A binder at this site faced a surface of mixed chemistry: aromatic rings lay among aspartates and asparagines, beside glycines that offered little but backbone. The target was a blue (type 1) copper domain-containing protein from unclassified Flavobacteriales, possibly a single domain of it, and the binder was a nanobody (VHH). All structures and binding outcomes here were predicted, and none was checked by experiment.

Target sequence: MKRLLLLFIPLMFFFSCEKEKSNSEEEVSSTITHTIFAGNFYYDPPSITINQGEEIRWINDGGLHDVNGEINSLTNMPFDNPETFNSPSTSIVGDEIYRHTFNAPGFYNYDCSVGGHALNGMTATITVVAVD

Starting nanobody: EVQLVESGGGLVQTGDSLRLSCAASGSISGIKVMAWFRQAPGKQRELVARVFRSGTIEYADFAKVRFTISRDTAKQTVYLQMSSLRPEDTAVYYCAVMSSSDPYWGQGTQVTVSS

Backbone model:
């Protein structure tokens, strides 16, 4: 008599979701956010140094302004920035115009592209320092 | 009503110095920037130098070595010391004060540098 042992035991054990315990370190880090005020005809501070991976926000301080890191408004040539960045314009006092996280180290120039503002001195710089 | 009054312009020789001053005729609240601009005949107006309320100073490239901006906050007055003047510095020099409201502009003072 041949003994056929047919073992089709469905493995019904749901191992609990033993997911590997890989947590994102991003949850424990805080982003440093710098504030720049944009008004007629300035960015304040007009020159800022930040670490790579830090963020800048621009707050409207009065007038119609944007944050233009793409085409130099005085020369109509591209800025030679490590990253390009560009915002819509706003005239709402106290509103955030824009925010940007800077990941490429180097020197940045930007201006306000609203007509005449750069000619009247609405230009600024950012230095992004590489982090080890 | 507030007016900005520039003074100290004139006719000078190449290599001379001039000191421009600009004083407000009334109180201006919320000053963010005090600045000097210049405009030569047939050219666009250009920034020469500015000082922020924080004390930060910025110069145009042509001004970095030869010009010095300073201020007297008690008098609401900004100065431009110009040294080693050249014929290409010939222009009308304008004072400007930027605040959260509309900017104030002076009427300008003529600087003429002869060779």
């Amino acid at each position: 008599m041949k003994r056929l042992l047919l073992l089709f035991i469905p493995l019904m054990f749901f191992f609990s979701c033993e997911k590997e315990k890989s947590n994102s370190e991003e949850e424990v880090s805080s982003t440093i956010t710098h504030t720049i005020f944009a008004g007629n005809f300035y960015y304040d501070p007009p020159s800022i140094t930040i670490n790579q991976g830090e963020e800048i926000r621009w707050i409207n301080d009065g007038g119609l302004h944007d944050v233009n890191g793409e085409i130099n408004s005085l020369t109509n040539m591209p800025f030679d920035n490590p990253e390009t960045f560009n915002s819509p314009s706003t005239s709402i006092v106290g509103d955030e115009i824009y925010r940007h996280t800077f990941n490429a180290p180097g020197f940045y120039n930007y201006d306000c592209s609203v007509g005449g503002h750069a000619l009247n001195g609405m230009t600024a710089t950012i230095t992004v320092v590489a982090v080890d | 009503e507030v007016q900005l009054v520039e003074s100290g312009g004139g006719l000078v020789q190449t290599g001379d110095s001039l000191r421009l001053s600009c004083a407000a005729s009334g109180s201006i609240s919320g000053i963010k920037v005090m600045a000097w601009f210049r405009q030569a005949p047939g050219k666009q107006r250009e920034l020469v130098a500015r000082v922020f309320r924080s004390g930060t100073i910025e110069y145009a490239d042509f001004a970095k070595v030869r010009f010095t901006i300073s201020r007297d906050t008690a008098k609401q007055t900004v100065y431009l010391q110009m040294s080693s003047l050249r014929p290409e510095d010939t222009a009308v020099y304008y004072c400007a004060v930027m605040s959260s409201s509309d900017p104030y502009w002076g009427q300008g003072t003529q600087v003429t540098v002869s060779s």

Residues were numbered sequentially along each chain, not by an antibody scheme. In the starting model, the nanobody's CDR1 lay against target Tyr42, CDR2 against Asp44, Pro46 and the backbone of Gly121 and Thr123, and CDR3 against Asn40 and Phe41. Its framework reached the target's helical Leu119 and Asn120. Each variant was made from the running best, initially this design, and compared with it.

M98L/S101Y made predicted binding much weaker. In CDR3, Met98 had rested against target Asn40, which Ser101 only grazed. The variant could not be placed reliably, so either the branched leucine or the bulky tyrosine may have fitted poorly there.

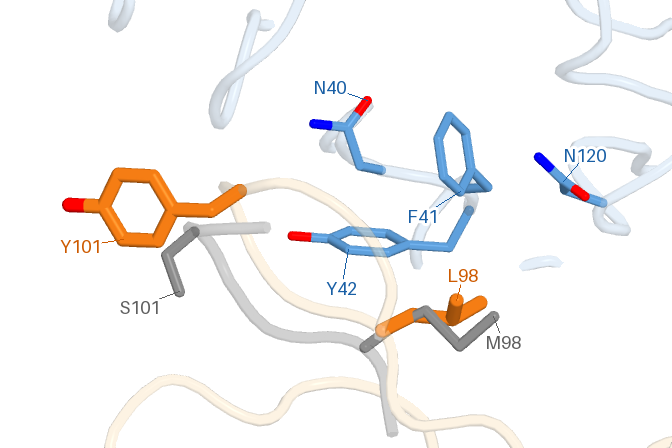
M98L/S101Y near target Asn40, Phe41, Tyr42 and Asn120, with old side chains in gray, new ones in orange and target residues in blue. Throughout, dashed lines are the polar contacts of just the one model drawn; the text follows the consensus of the predictions, so the two can differ.

With R50Q/F52W in CDR2, predicted affinity fell sharply and the binding mode became uncertain. Arg50 had hydrogen-bonded to the backbone of target Gly121 and Thr123, while Phe52 lay against Asp44 and Pro46. Glutamine may have been too short for those bonds, or tryptophan too large for that patch.

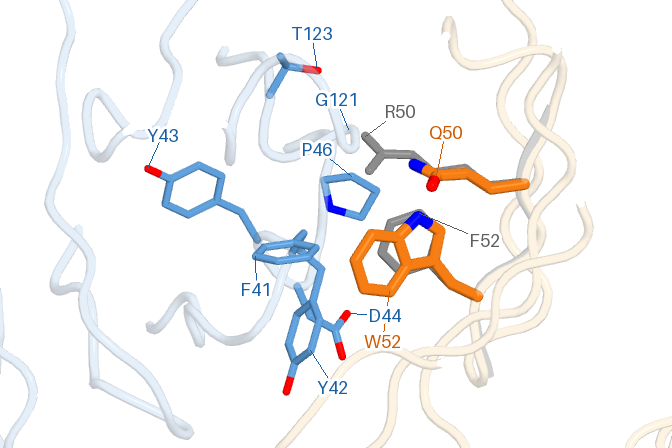
R50Q/F52W, laid onto the earlier design's pose, near target Asp44, Pro46, Gly121 and Thr123.

K32L was computed to be strongly unfavorable. Lys32 in CDR1 had lain against target Tyr42 and formed a salt bridge with Asp61. No dependable pose remained, suggesting that a shorter, purely hydrocarbon side chain was a poor substitute beside an aspartate.

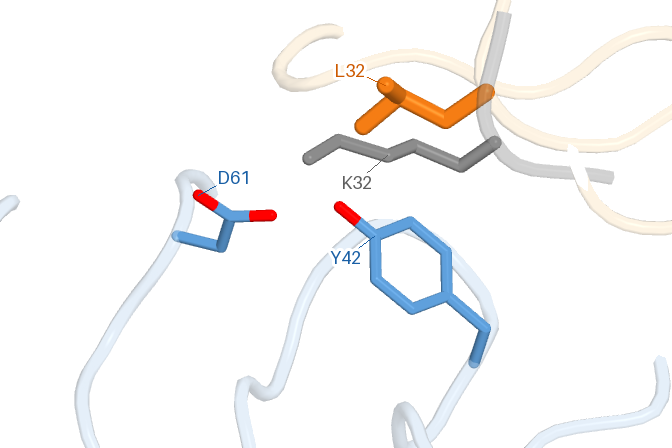
K32L beside target Tyr42 and Asp61.

E58R/S99G/P103R gave far weaker predicted binding, again without a settled pose. Glu58 in CDR2 had contacted target Pro46; in CDR3, Ser99 had brushed Asn40 and Tyr42, and Pro103 had sat against Phe41. The added positive charge, the extra bulk or a looser loop could each have been responsible.

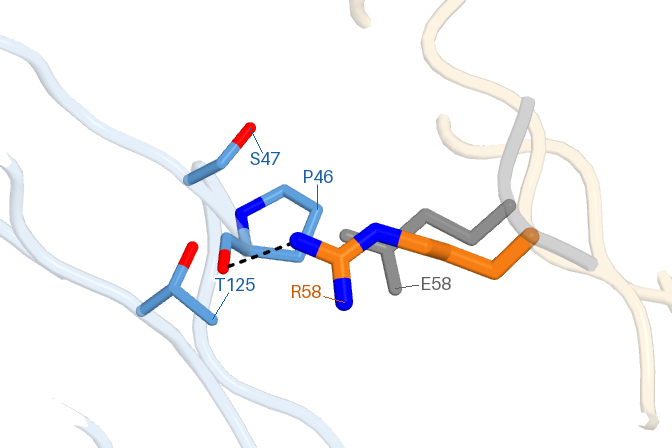
E58R near target Pro46, Ser47 and Thr125.

Predicted affinity dropped steeply with K32E/V33I/S99F. Lys32 and Val33 had both rested on target Tyr42, which Ser99 touched lightly, and the new contacts could not be established. Glutamate might have been repelled by target Asp61, though the two larger hydrophobic residues could also have crowded the tyrosine.

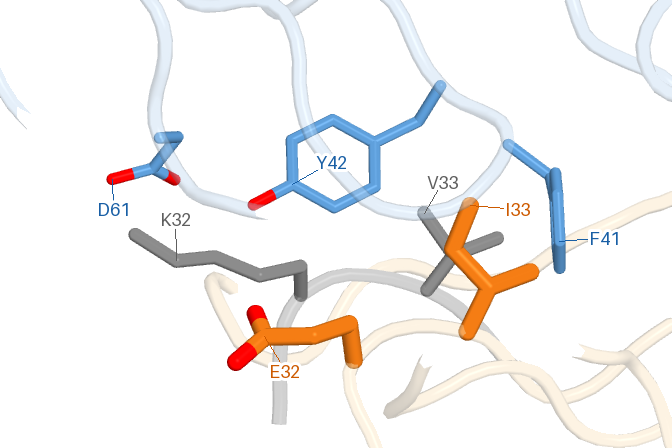
K32E/V33I near target Phe41, Tyr42 and Asp61.

K32F/M98V was computed to be highly unfavorable. It replaced the binder's lysine next to target Tyr42 and Asp61 with a ring, and its methionine next to Asn40 with a short, branched residue. With no trustworthy placement, their effects could not be separated.

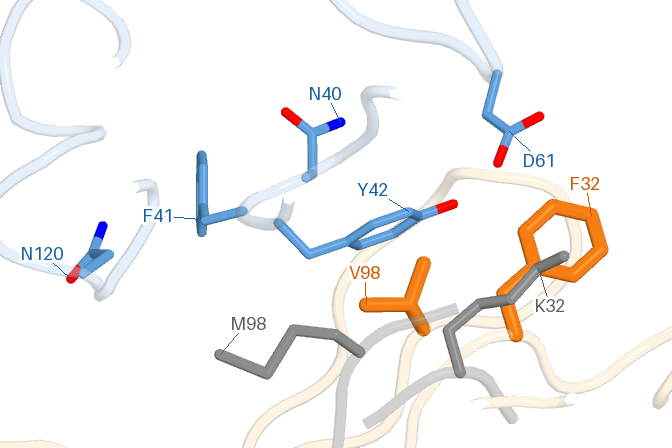
K32F/M98V near target Asn40, Phe41, Tyr42 and Asp61.

R50P weakened predicted binding greatly and left the pose unresolved. Proline could not donate the hydrogen bonds that Arg50 had made to the backbone of target Gly121 and Thr123. It may also have distorted the nanobody's own backbone, so the loss need not have come from those bonds alone.

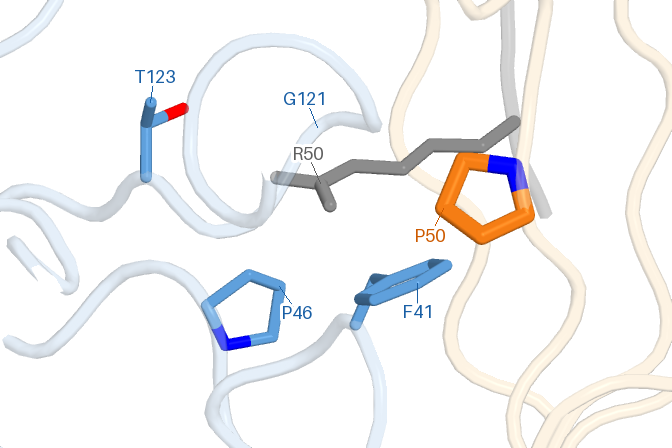
R50P near target Phe41, Pro46, Gly121 and Thr123.

For E58R/D102S, predicted affinity fell a long way, and no reliable complex emerged. Glu58 had lain against target Pro46, while Asp102 in CDR3 only skimmed Asn40. Both variants carrying Arg58 had now fared badly, which cast suspicion on it, although it was never tried alone.

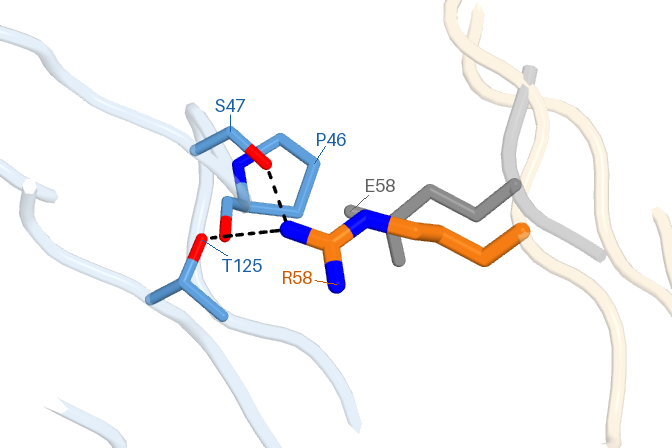
E58R beside target Pro46, Ser47 and Thr125.

K32F by itself made predicted binding much weaker. A ring might in principle have stacked with target Tyr42, but it offered Asp61 no polar partner, and the binding mode was lost. As with leucine, the position seemed to miss lysine's charge, reach or flexibility.

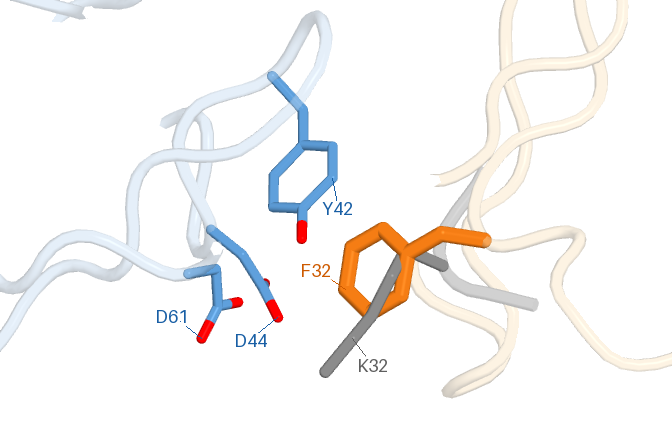
K32F near target Tyr42, Asp44 and Asp61.

R50S/F52Y was computed to be unfavorable. Ser50 made no lasting contact in place of arginine's bonds to target Gly121 and Thr123, and Tyr52 kept the contact with Pro46 but not with Asp44. Serine was probably too short, though the change of ring may have contributed.

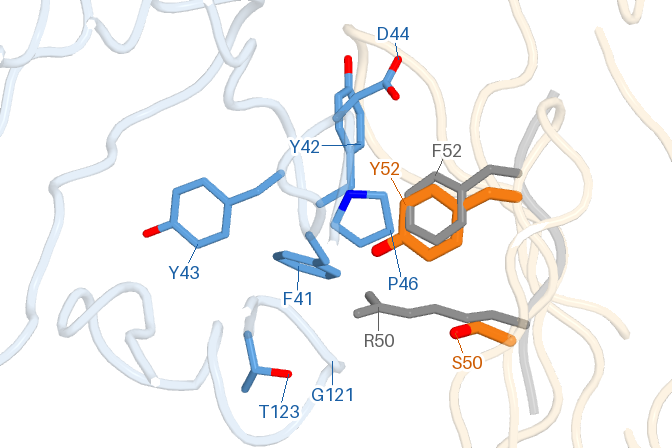
R50S/F52Y near target Asp44, Pro46, Gly121 and Thr123.

S99P lowered predicted affinity. Proline brushed target Asn40 and Tyr42 just as serine had, but its neighbors' contacts changed. Binder Ser100 gained contact with target Asp61, including a hydrogen bond to its backbone, while Met98 lost its hold on Asn40. The rigid residue may have reshaped CDR3 at a net cost.

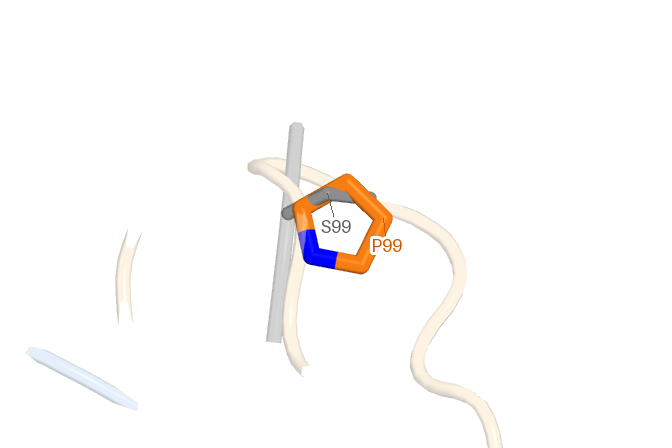
S99P, with no target residue close enough to be drawn.

K32L/V33Y produced a large fall in predicted affinity and no credible pose. Both original CDR1 residues had contacted target Tyr42, and Lys32 had also paired with Asp61. Since K32L alone had behaved similarly, this showed only that Tyr33 did not rescue it.

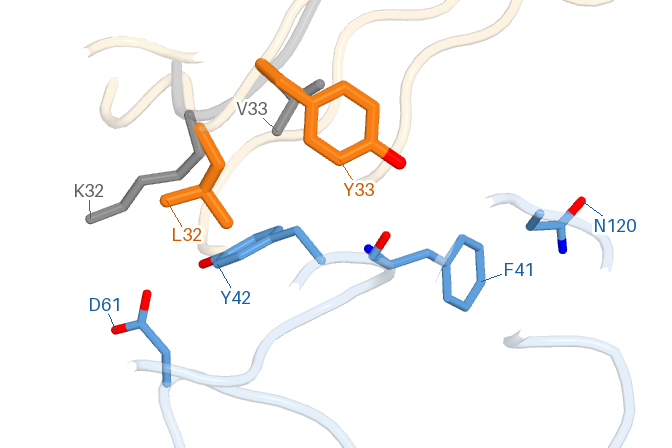
K32L/V33Y, laid onto the earlier design's pose, near target Phe41, Tyr42 and Asp61.

M98F/S100A made predicted binding stronger and became the running best. Where Met98 had contacted only target Asn40, Phe98 also met Phe41. Ser100 had merely grazed Asp61 and Gly62, whereas Ala100 settled against Asp61 and formed a backbone-to-backbone hydrogen bond with Asn40. Binder Ser101 also gained a backbone hydrogen bond to Asn40. Aromatic contact and a closer-fitting loop plausibly both helped, but neither mutation was tested separately.

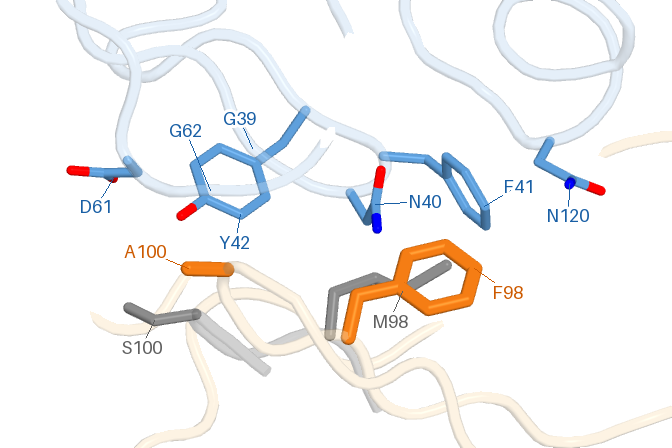
M98F/S100A near target Asn40, Phe41, Asp61 and Gly62.

R50K/F52Y/S99D was computed to be very unfavorable. Lys50 kept a bond to the backbone of target Gly121 but lost Thr123, perhaps because one amino group could not span what arginine's broad guanidinium had. Tyr52 retained the contacts with Tyr42 and Pro46 that Phe52 made in the running best, but again lost Asp44. Asp99 gave up serine's light touch on Asn40 and Tyr42. Any of these losses could have mattered.

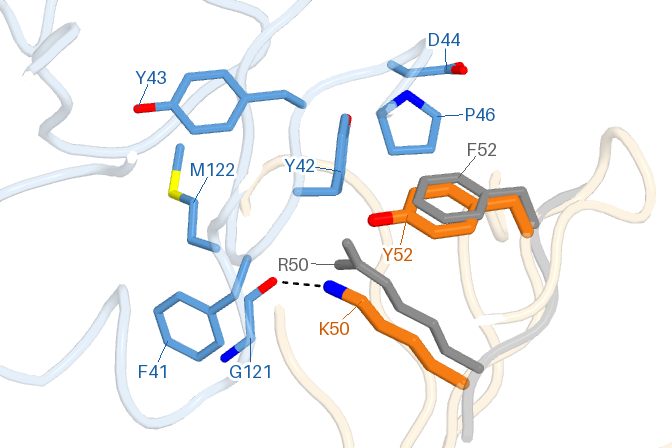
R50K/F52Y near target Tyr42, Asp44, Pro46 and Gly121.

Predicted affinity rose with E58D, which was carried forward. The shorter acid only brushed target Pro46, where glutamate had made fuller contact, and binder Ser101 lost its bond to Asn40. Elsewhere, framework Phe37 gained contact with target Gly121, and Trp105 with Asn120. The local contacts did not explain the gain; shortening the side chain may have let the framework settle closer.

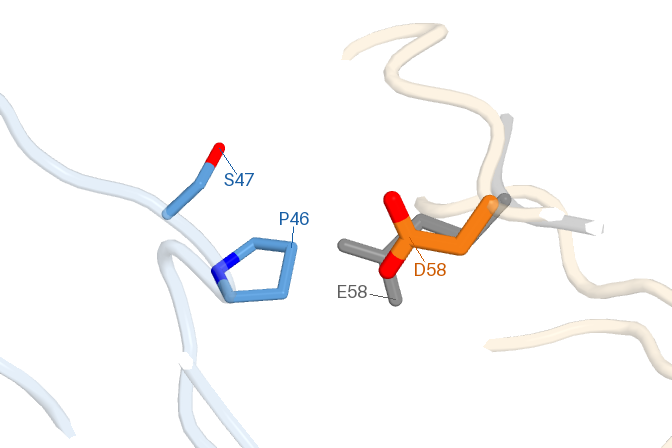
E58D beside target Pro46 and Ser47.

I57L/S99T/P103A was computed to be favorable and became the running best. Position 57 in CDR2 had no consistent target contact before or after. Thr99 grazed target Asn40 and Tyr42 as serine had, and Ala103 kept proline's contact with Phe41. The differences lay elsewhere: framework Arg45 gained contact with target Leu119, Ser101 recovered its bond to Asn40, and Lys32 lost its salt bridge with Asp61. A small shift in seating may explain the gain, which could not be assigned to one mutation. That salt bridge was evidently dispensable here, so it may not have been the whole reason that replacing Lys32 had been costly.

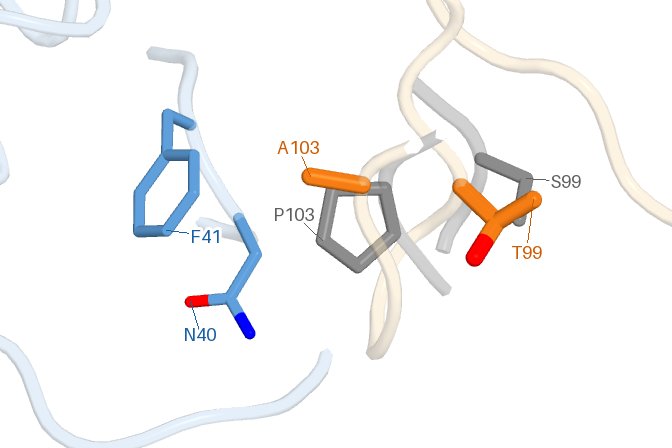
S99T/P103A near target Asn40 and Phe41.

With R50L/S101T/A103P, predicted binding was far weaker and the pose became unreliable. Leucine could not reproduce Arg50's bonds to target Gly121 and Thr123, and threonine added a branch where Ser101 had bonded to Asn40. Proline had been tolerated next to target Phe41 in earlier designs, making the other two mutations likelier causes.

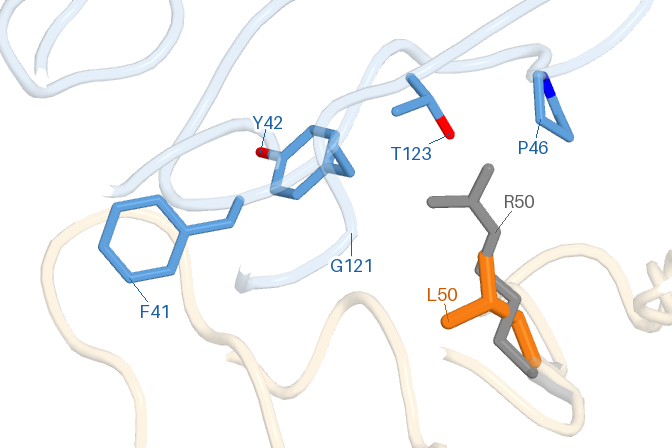
R50L, laid onto the earlier design's pose, near target Phe41, Pro46, Gly121 and Thr123.

V33W/S101A/A103G sharply reduced predicted affinity. Trp33 kept valine's contact with target Tyr42 and added a hydrogen bond to the Asn40 backbone, but Ala101 and Gly103 no longer held Asn40 and Phe41, and Phe98 also left Asn40. Binder Lys32 regained its salt bridge with Asp61 while losing Tyr42, and Arg50 traded the backbone of Thr123 for that of Phe41. The large indole may have displaced its neighbors, or the trimmed CDR3 may have lost its grip; the new polar contacts did not compensate.

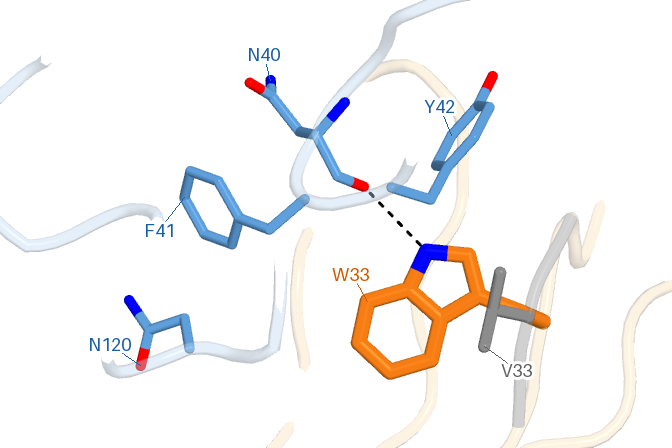
V33W near target Asn40, Phe41, Tyr42 and Asn120.

The overall best design carried I57L/E58D/M98F/S99T/S100A/P103A. Its predicted binding was much stronger than that of the start, and its interface was modelled with confidence. In that model, binder Thr56 and Asp58 both rested against target Pro46.

Final nanobody: EVQLVESGGGLVQTGDSLRLSCAASGSISGIKVMAWFRQAPGKQRELVARVFRSGTLDYADFAKVRFTISRDTAKQTVYLQMSSLRPEDTAVYYCAVFTASDAYWGQGTQVTVSS

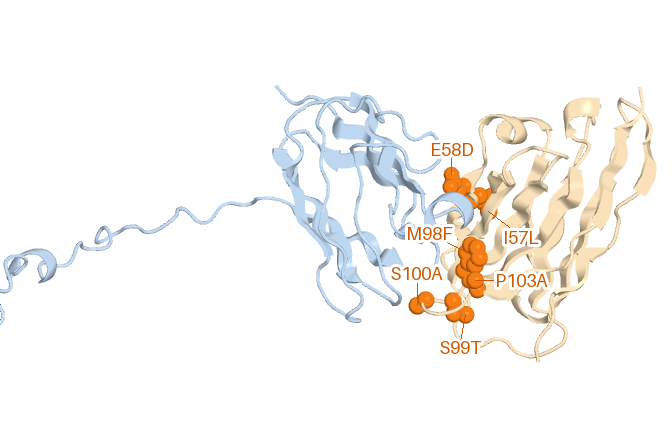
The whole final complex, with the target in pale blue, the binder in pale orange and side chains that differ from the start as orange spheres.

The predictions favored a binder that held the target's Asn40, Phe41 and Tyr42 closely. In CDR3, that meant aromatic Phe98 against Asn40 and Phe41, small Ala100 and Ser101 making backbone hydrogen bonds with Asn40, and a compact residue at 103 touching Phe41, although these preferences came from combined mutations. In CDR1, they favored long, flexible Lys32 and small Val33 against Tyr42. In CDR2, they favored Arg50 reaching the backbone of Gly121 and Thr123, Phe52 covering Tyr42, Asp44 and Pro46, and a short acid at 58. Framework Phe37, Gln44, Arg45 and Trp105, never varied, covered the target from Leu119 to Gly121.

The clearest things to avoid, each computed to be unfavorable on its own, were leucine or phenylalanine at binder position 32 and proline at 50 or 99. Every other replacement of Lys32 or Arg50, larger residues at 33 or 52, and arginine at 58 also appeared only in variants with weaker predicted binding, though always alongside other mutations.